# Minibinder design against a Bacillales DUF1036 protein

The target is a DUF1036 domain-containing protein from Bacillales, possibly a single domain of it.

Target sequence: MALSFRNDTPYTAYIALGFRDPNCSDGWSKAGWWTVEPGRETVVKSIDTRNLSFLYYAEDTSGVRWEGGYKTTVPQQKFDKCWIERCTPCREVGFIMERVSSNFSNYRINLRPPIR

Starting binder sequence: DEPDASEPPDPLEESAEELEAMLRMSGIDVNDPDVQEGLERMRASGSELEFLRAKYRVLKRQGKFGAWAERQYRRAERRLQ

Backbone model:
Amino acid sequence: MALSFRNDTPYTAYIALGFRDPNCSDGWSKAGWWTVEPGRETVVKSIDTRNLSFLYYAEDTSGVRWEGGYKTTVPQQKFDKCWIERCTPCREVGFIMERVSSNFSNYRINLRPPIR
Amino acid sequence: DEPDASEPPDPLEESAEELEAMLRMSGIDVNDPDVQEGLERMRASGSELEFLRAKYRVLKRQGKFGAWAERQYRRAERRLQ
Repeated sequence: MALSFRNDTPYTAYIALGFRDPNCSDGWSKAGWWTVEPGRETVVKSIDTRNLSFLYYAEDTSGVRWEGGYKTTVPQQKFDKCWIERCTPCREVGFIMERVSSNFSNYRINLRPPIR
Repeated sequence: DEPDASEPPDPLEESAEELEAMLRMSGIDVNDPDVQEGLERMRASGSELEFLRAKYRVLKRQGKFGAWAERQYRRAERRLQ
């Protein structure tokens, strides 16, 4: 049982994740970066994914971004912080919220090239 | 319609199932009878206050969540007054 990401692009992808974390004052953490080479899949958590809510942001080396409306700051380097923490130097990116239904104990995000 | 998307969802509104998923993500053995007892009390609660008290107790009994759990309970208690 796992939460995983598959990179369906020809470029290296970098992933940041947000998870529920009761050690953080707002209840959420953020961490990065998982690296996924073209055509590869990586497990980011080896857990039963039923009813899991999580956030993700991804970008690839060609400049494509997988982004949403949940904004926070992220550093270039590896990080593991509370969502509300700001960093310097950092950039602001938007995370996508995903919610896994009770029907899926495995969940995979497919990072696909943009169509156009 | 302005998105307020800078804030992730408020943990106070999570269900027993969502709390179980969060505990699992946090490395807690959710099959522990103490955890399952707490989740069952949440499911069987007859009021919002009973639900929140059961949630608070589950979180506090995990030890590492005590300060966060107390803050969340105080927020909920103020809202219900």

All structures and binding effects described here are computed, not measured.

## 1. E7D+E14Q

E7D+E14Q is predicted to be very harmful to binding, and the variant cannot be placed reliably on the target. Both positions are in the binder's N-terminal loop. E14 forms a salt bridge with target R20 that neutral glutamine cannot keep, while aspartate retains the negative charge that E7 holds near target D26. The lost bridge is a plausible cause, though neither substitution is tested alone.

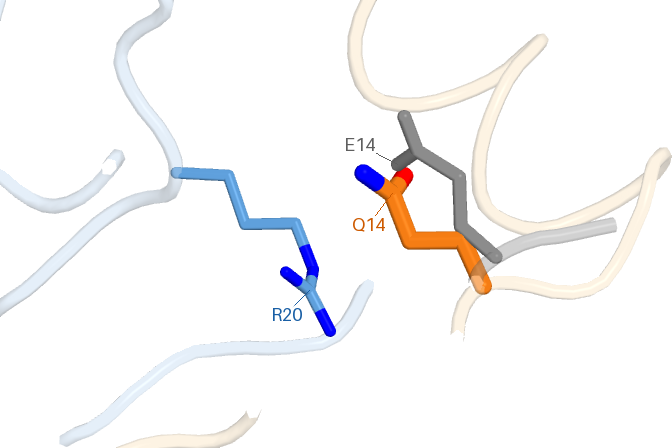
E14Q beside target R20, with the old side chain in gray, the new one in orange and target residues in blue. These views use one predicted model apiece and draw its polar contacts as dashes; the discussion ignores those that don't recur across predictions.

## 2. A5I+P9N

According to the model, A5I+P9N likely diminishes binding sharply, leaving no dependable pose. Binder A5 only grazes target G69 and Y70, but P9 rests against target W28 and M97 and makes a backbone hydrogen bond to W28. Asparagine lacks proline's rigid nonpolar ring, which may matter more than the added bulk at position 5.

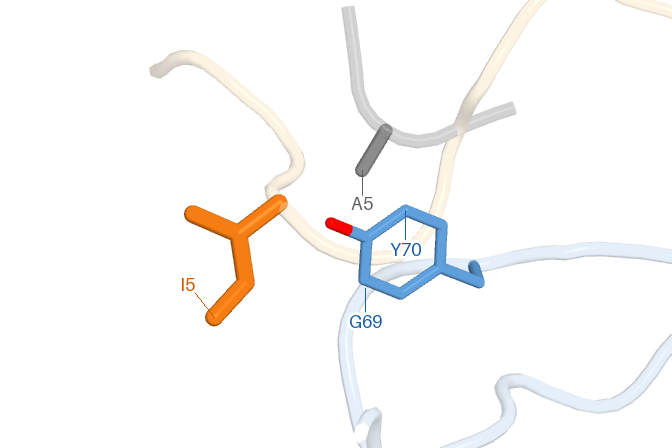
A5I near target G69 and Y70, overlaid on the earlier design's pose.

## 3. M25A+K64F

Against the best design so far, M25A+K64F ranks about equally for predicted binding and is not kept. In the binder's first helix, M25 contacts target F19, I47 and L52, whereas alanine reaches only I47. Binder F64 settles against target P22, where lysine merely brushed target N23, and contacts shift along the N-terminal loop. Gains and losses may cancel.

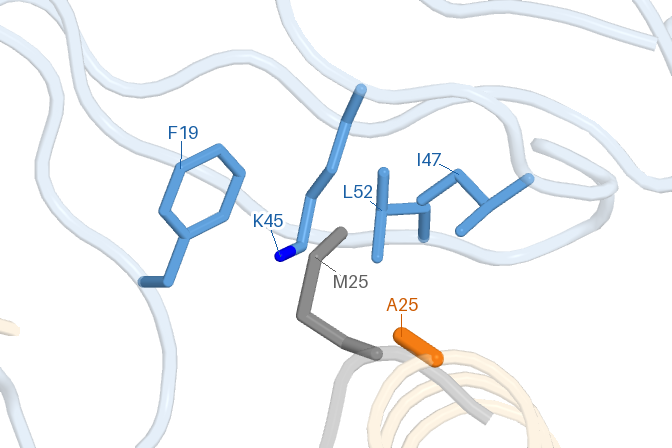
M25A with target F19, K45, I47 and L52.

## 4. S6T+M25L

S6T+M25L is predicted to bind better and becomes the best design so far. Binder S6 hardly engages the target, while T6 hydrogen-bonds to the backbone of target G69 and leans on Y70. Binder L25 keeps target F19 and I47 and adds K45, and binder A21 picks up target L52. Threonine may secure the loop and leucine may suit the largely hydrophobic patch, but their contributions cannot be separated.

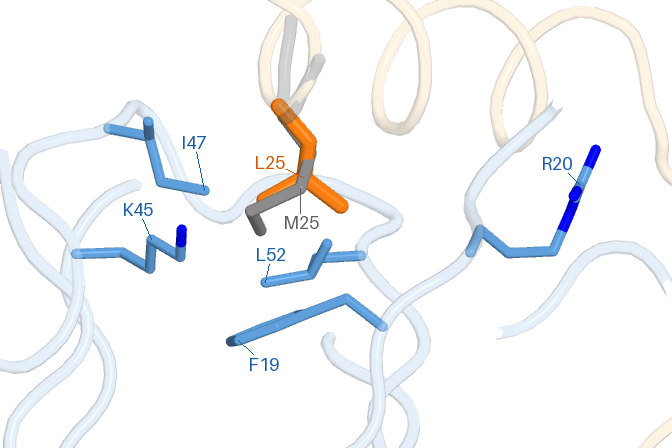
M25L with target F19, R20, K45, I47 and L52.

## 5. R24Y

With R24Y, the binder is predicted to fall far short of the best design so far, and its placement is uncertain. Binder R24, in the first helix, lies against target D48 and hydrogen-bonds to the backbone of D48 and R50. A stiff, neutral tyrosine probably cannot reproduce the reach and multiple hydrogen-bond donors of arginine.

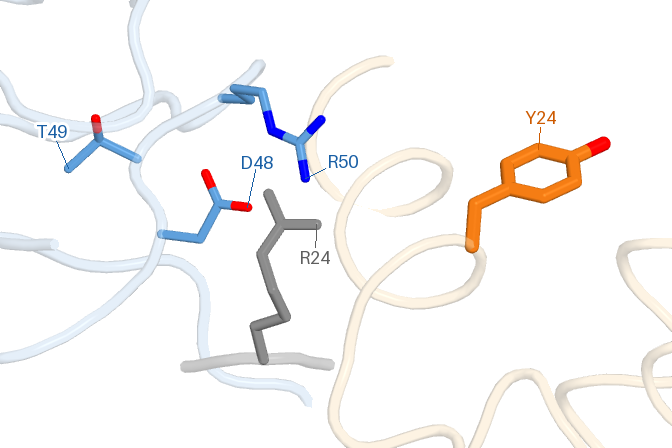
R24Y near target D48, T49 and R50, superposed on the earlier pose.

## 6. P9Q+F65A

Carrying P9Q+F65A, the binder is expected to be much weaker, with no trustworthy pose. Glutamine puts a flexible polar chain where binder P9 meets target M97 and W28. Binder F65 only skims target P22 and N23, so the proline is the likelier loss, although removing a large aromatic could also disturb the binder's fold.

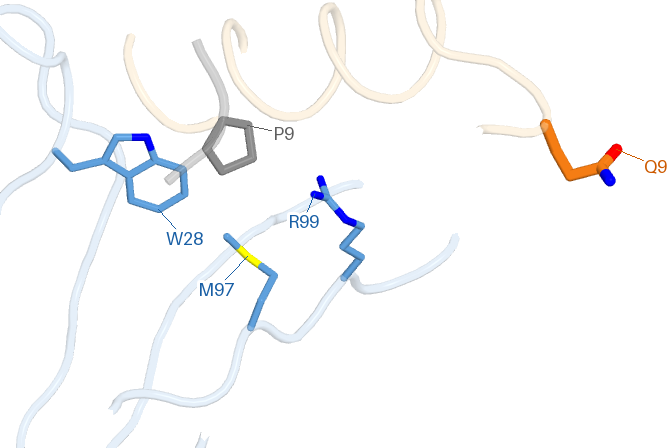
P9Q near target W28, M97 and R99, overlaid on the earlier pose.

## 7. P8I

P8I is predicted to be inconsequential for binding and is not kept. Binder P8 nestles against target W28, L55 and W83, and isoleucine retains both tryptophans. Binder T6 gains a backbone-to-backbone hydrogen bond with target G69, while binder A21 loses target L52. Position 8 appears to need nonpolar surface more than proline's particular ring.

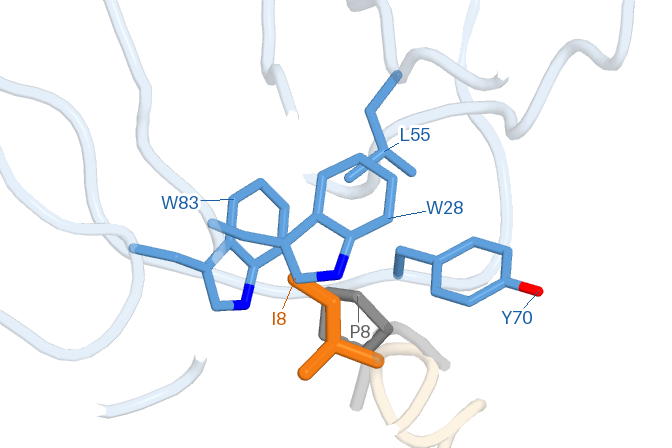
P8I among target W28, L55, Y70 and W83.

## 8. D1L+P9I

The model suggests that D1L+P9I greatly diminishes binding, and it finds no reliable arrangement. Binder D1 has no stable target contact, so suspicion falls on P9. Isoleucine is nonpolar enough for target M97, which hints that proline also shapes the backbone for its hydrogen bond to target W28.

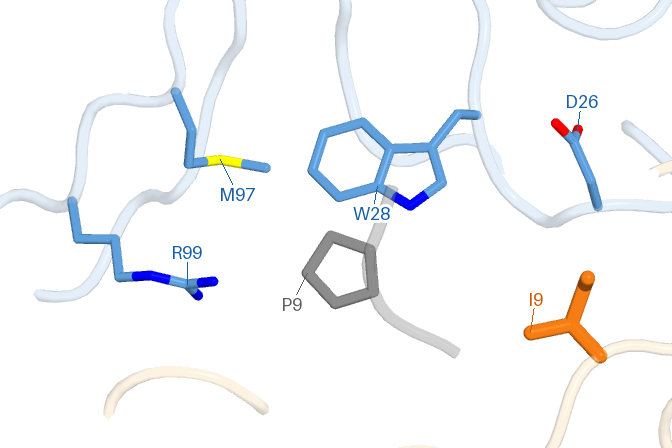
P9I near target D26, W28, M97 and R99, superposed on the earlier pose.

## 9. E2Y

Compared with the best design so far, E2Y ranks far lower for predicted binding, and its pose is uncertain. The substitution trades a negative charge for an aromatic ring near the binder's N-terminus. E2 has only a glancing contact with target R86, too little to explain so large an effect.

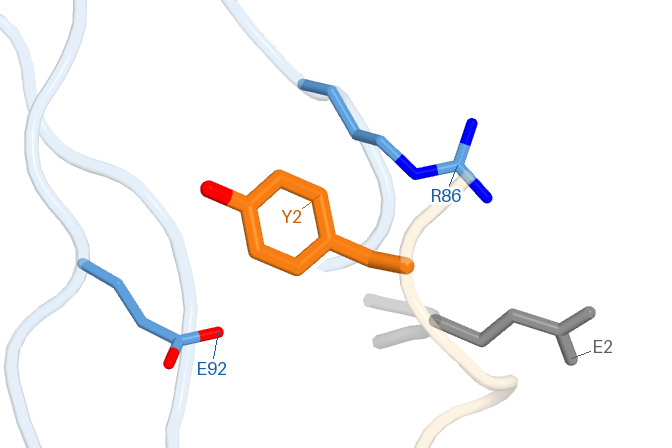
E2Y near target R86 and E92, overlaid on the earlier pose.

## 10. E18N+K64R

Relative to the best design so far, E18N+K64R is predicted to bind much worse. Binder E18, in the first helix, forms a salt bridge with target R99, whereas the shorter, neutral asparagine hydrogen-bonds to the backbone of target N51. Binder position 64 touches target P22 either way. The missing bridge is the likeliest cause, though binder P8 also loses target L55.

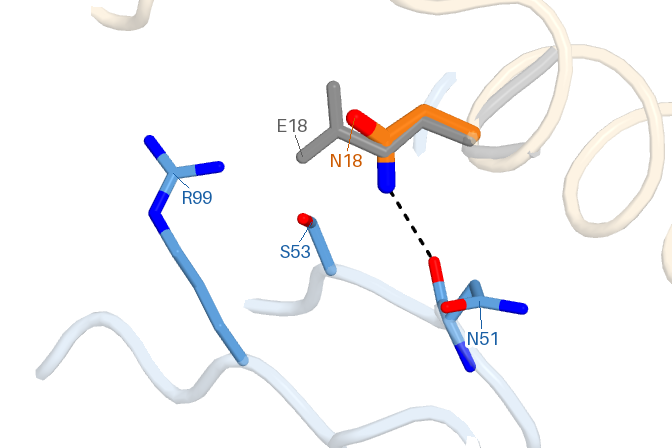
E18N with target N51, S53 and R99.

## 11. P9A+E17D

With P9A+E17D, the binder is expected to underperform by a wide margin and has no credible pose. Alanine offers target M97 less surface and loosens the binder's loop. Aspartate shortens the binder side chain that meets target N51 and is a poorer helix former than glutamate. Either could contribute, but the result echoes the earlier P9 replacements.

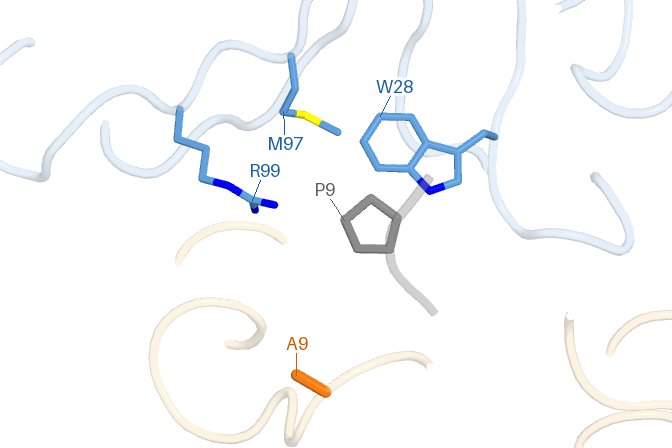
P9A near target W28, M97 and R99, superposed on the earlier pose.

## 12. E7S+A69E

Carrying E7S+A69E, the binder is modelled as weaker than the best design so far. Binder position 7 just brushes target Y70 before and after. In the binder's fourth helix, E69 presses against target P22, which alanine scarcely reached. A charge may be unwelcome beside that nonpolar ring, but the contacts give no clear explanation.

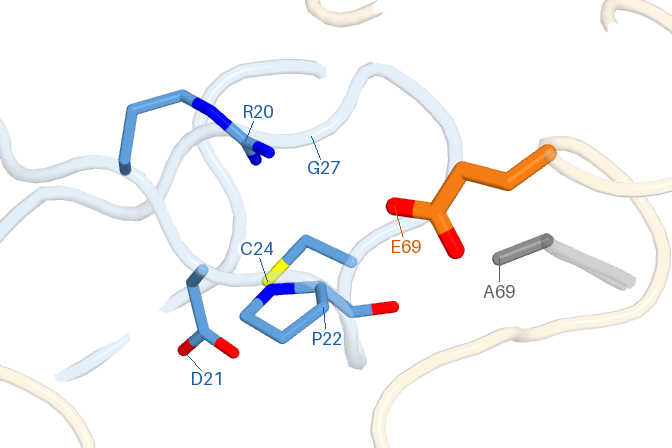
A69E with target R20, D21, P22, C24 and G27.

## 13. R24W

R24W is predicted to be severely harmful to binding, and the variant finds no convincing placement. Like tyrosine, tryptophan removes the binder's positive charge beside target D48. Its bulky ring probably cannot replace arginine's hydrogen bonds to the target backbone at D48 and R50.

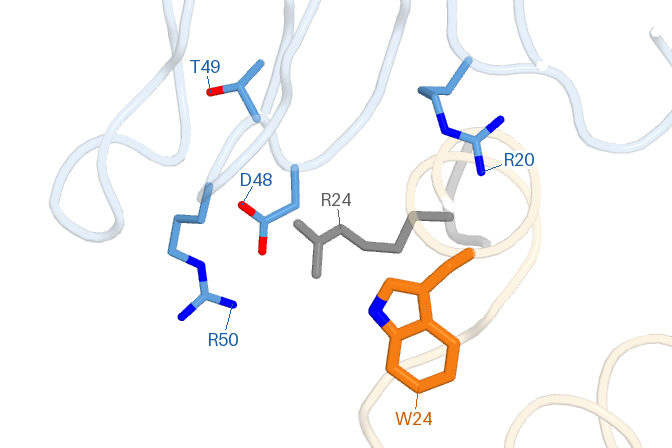
R24W near target R20, D48, T49 and R50, overlaid on the earlier pose.

## 14. E17I+F65V

By the model's account, E17I+F65V likely weakens binding greatly, with no reliable pose. Binder E17 lies against polar target N51, a poor partner for isoleucine, whose branching may also strain the helix. Valine shrinks binder F65, which is only marginally in touch with target P22 and N23. Neither substitution can be singled out.

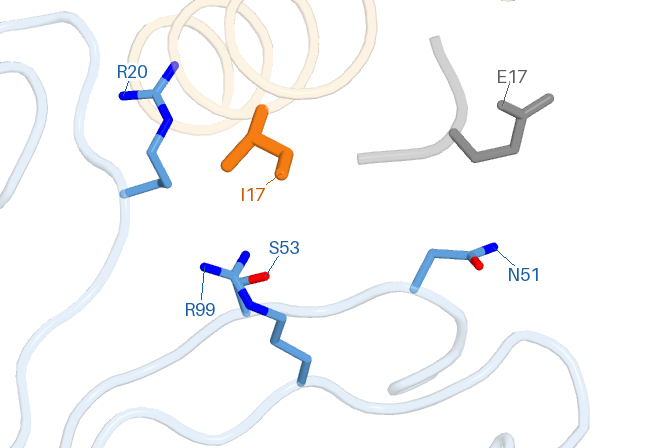
E17I near target R20, N51, S53 and R99, superposed on the earlier pose.

## 15. E2D+F51K

E2D+F51K ranks higher for predicted binding and becomes the best design so far. Binder position 2 stays acidic, its faint contact moving from target R86 to K71. Position 51, in the binder's third helix, has no lasting target contact either way. Binder P8 gains target Y70, and binder P11 gains target D26 and G27. The loop may be better seated, but which substitution is responsible is unclear.

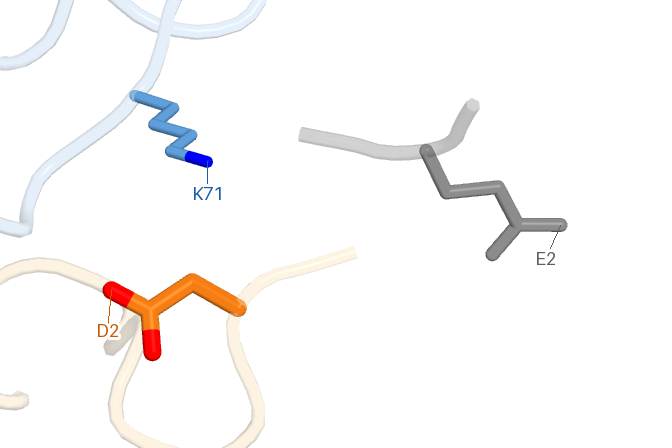
E2D near target K71, with the old binder laid onto the new pose.

## 16. E17K

Relative to the best design so far, E17K is predicted to bind worse. Lysine still meets target N51, but binder P8 loses target Y70 and binder L25 loses target L52. Reversing the charge beside the binder's acidic E14 and E18, which pair with target arginines, may shift the first helix unfavorably.

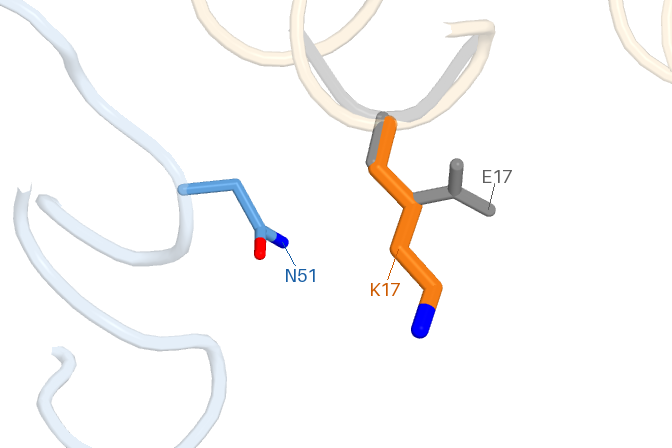
E17K beside target N51.

## 17. W68F

With W68F, the binder is predicted to outperform the best design so far and takes its place. In the binder's fourth helix, W68 contacts only target S25, while phenylalanine lies along N23, C24 and S25. Binder Q72 also gains a hydrogen bond to the backbone of target S25. The smaller ring seems to let the helix sit more snugly against this target loop.

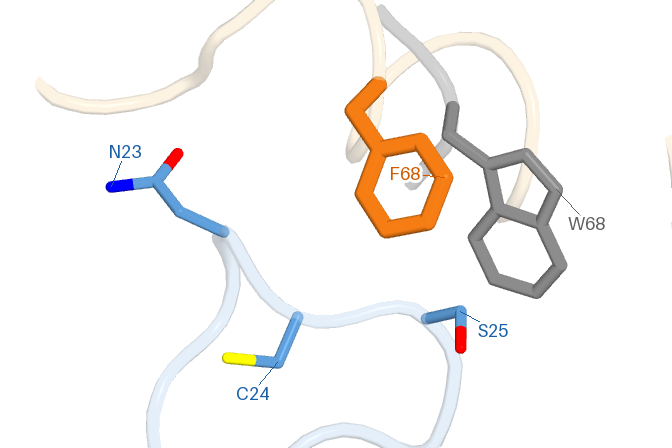
W68F against target N23, C24 and S25.

## 18. R24F+F68S

Carrying R24F+F68S, the binder is expected to be far weaker, and no dependable pose emerges. Phenylalanine cannot make binder R24's hydrogen bond to the target R50 backbone, and serine removes the ring that covers target N23, C24 and S25. Both losses could matter, though the other aromatics at position 24 cause a comparable predicted drop by themselves.

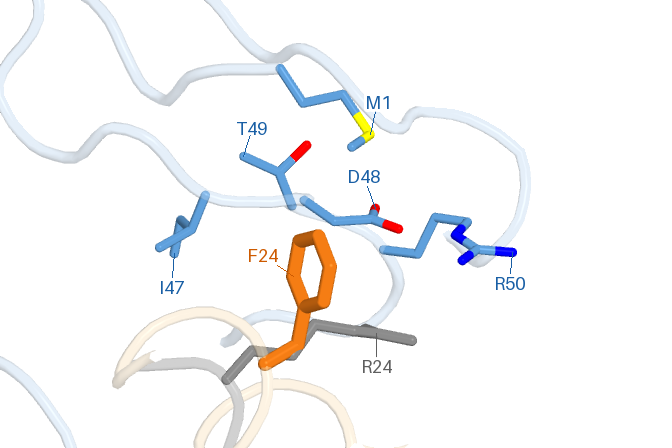
R24F near target M1, I47, D48, T49 and R50, overlaid on the earlier pose.

## The final design and what the target favors

The best design overall is variant 17, which carries E2D+S6T+M25L+F51K+W68F. It is predicted to bind far better than the starting design, with a confidently modelled interface.

Final sequence: DDPDATEPPDPLEESAEELEAMLRLSGIDVNDPDVQEGLERMRASGSELEKLRAKYRVLKRQGKFGAFAERQYRRAERRLQ

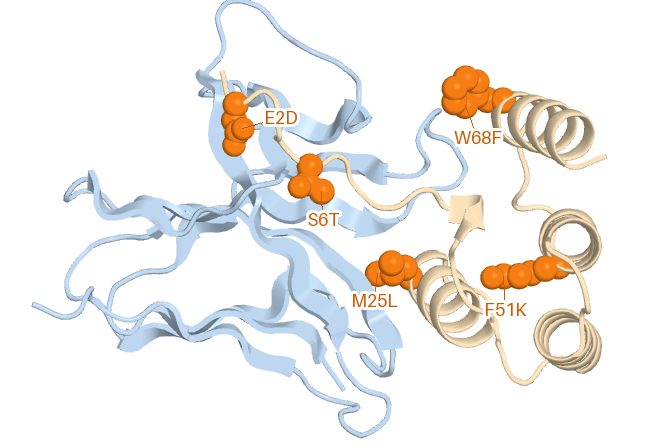
The final complex, with the target in pale blue, the binder in pale orange and side chains that differ from the start as orange spheres.

The predictions favor a binder loop that lays nonpolar side chains over target W28, L55, Y70, W83 and M97. Binder position 8 accepts proline or isoleucine, while position 9 appears to need proline, although its replacements are never tested alone. Binder T6 hydrogen-bonds to target G69, and D2 forms a salt bridge with target K71 in the final model.

In and just before the first helix, the predictions favor binder E14 and E18 opposite target R20 and R99, and E17 against target N51. They also favor arginine at binder position 24 for target D48 and R50, and a hydrophobic side chain such as leucine at 25 for target F19, I47 and L52. In the fourth helix, phenylalanine at 68 suits the target's N23–S25 loop better than tryptophan.

The changes to avoid, on these predictions, are aromatics at binder position 24, tyrosine at 2 and lysine at 17. On the less direct evidence of paired substitutions, replacing P9, neutralizing E14 or E18, and shrinking F65 are also risky.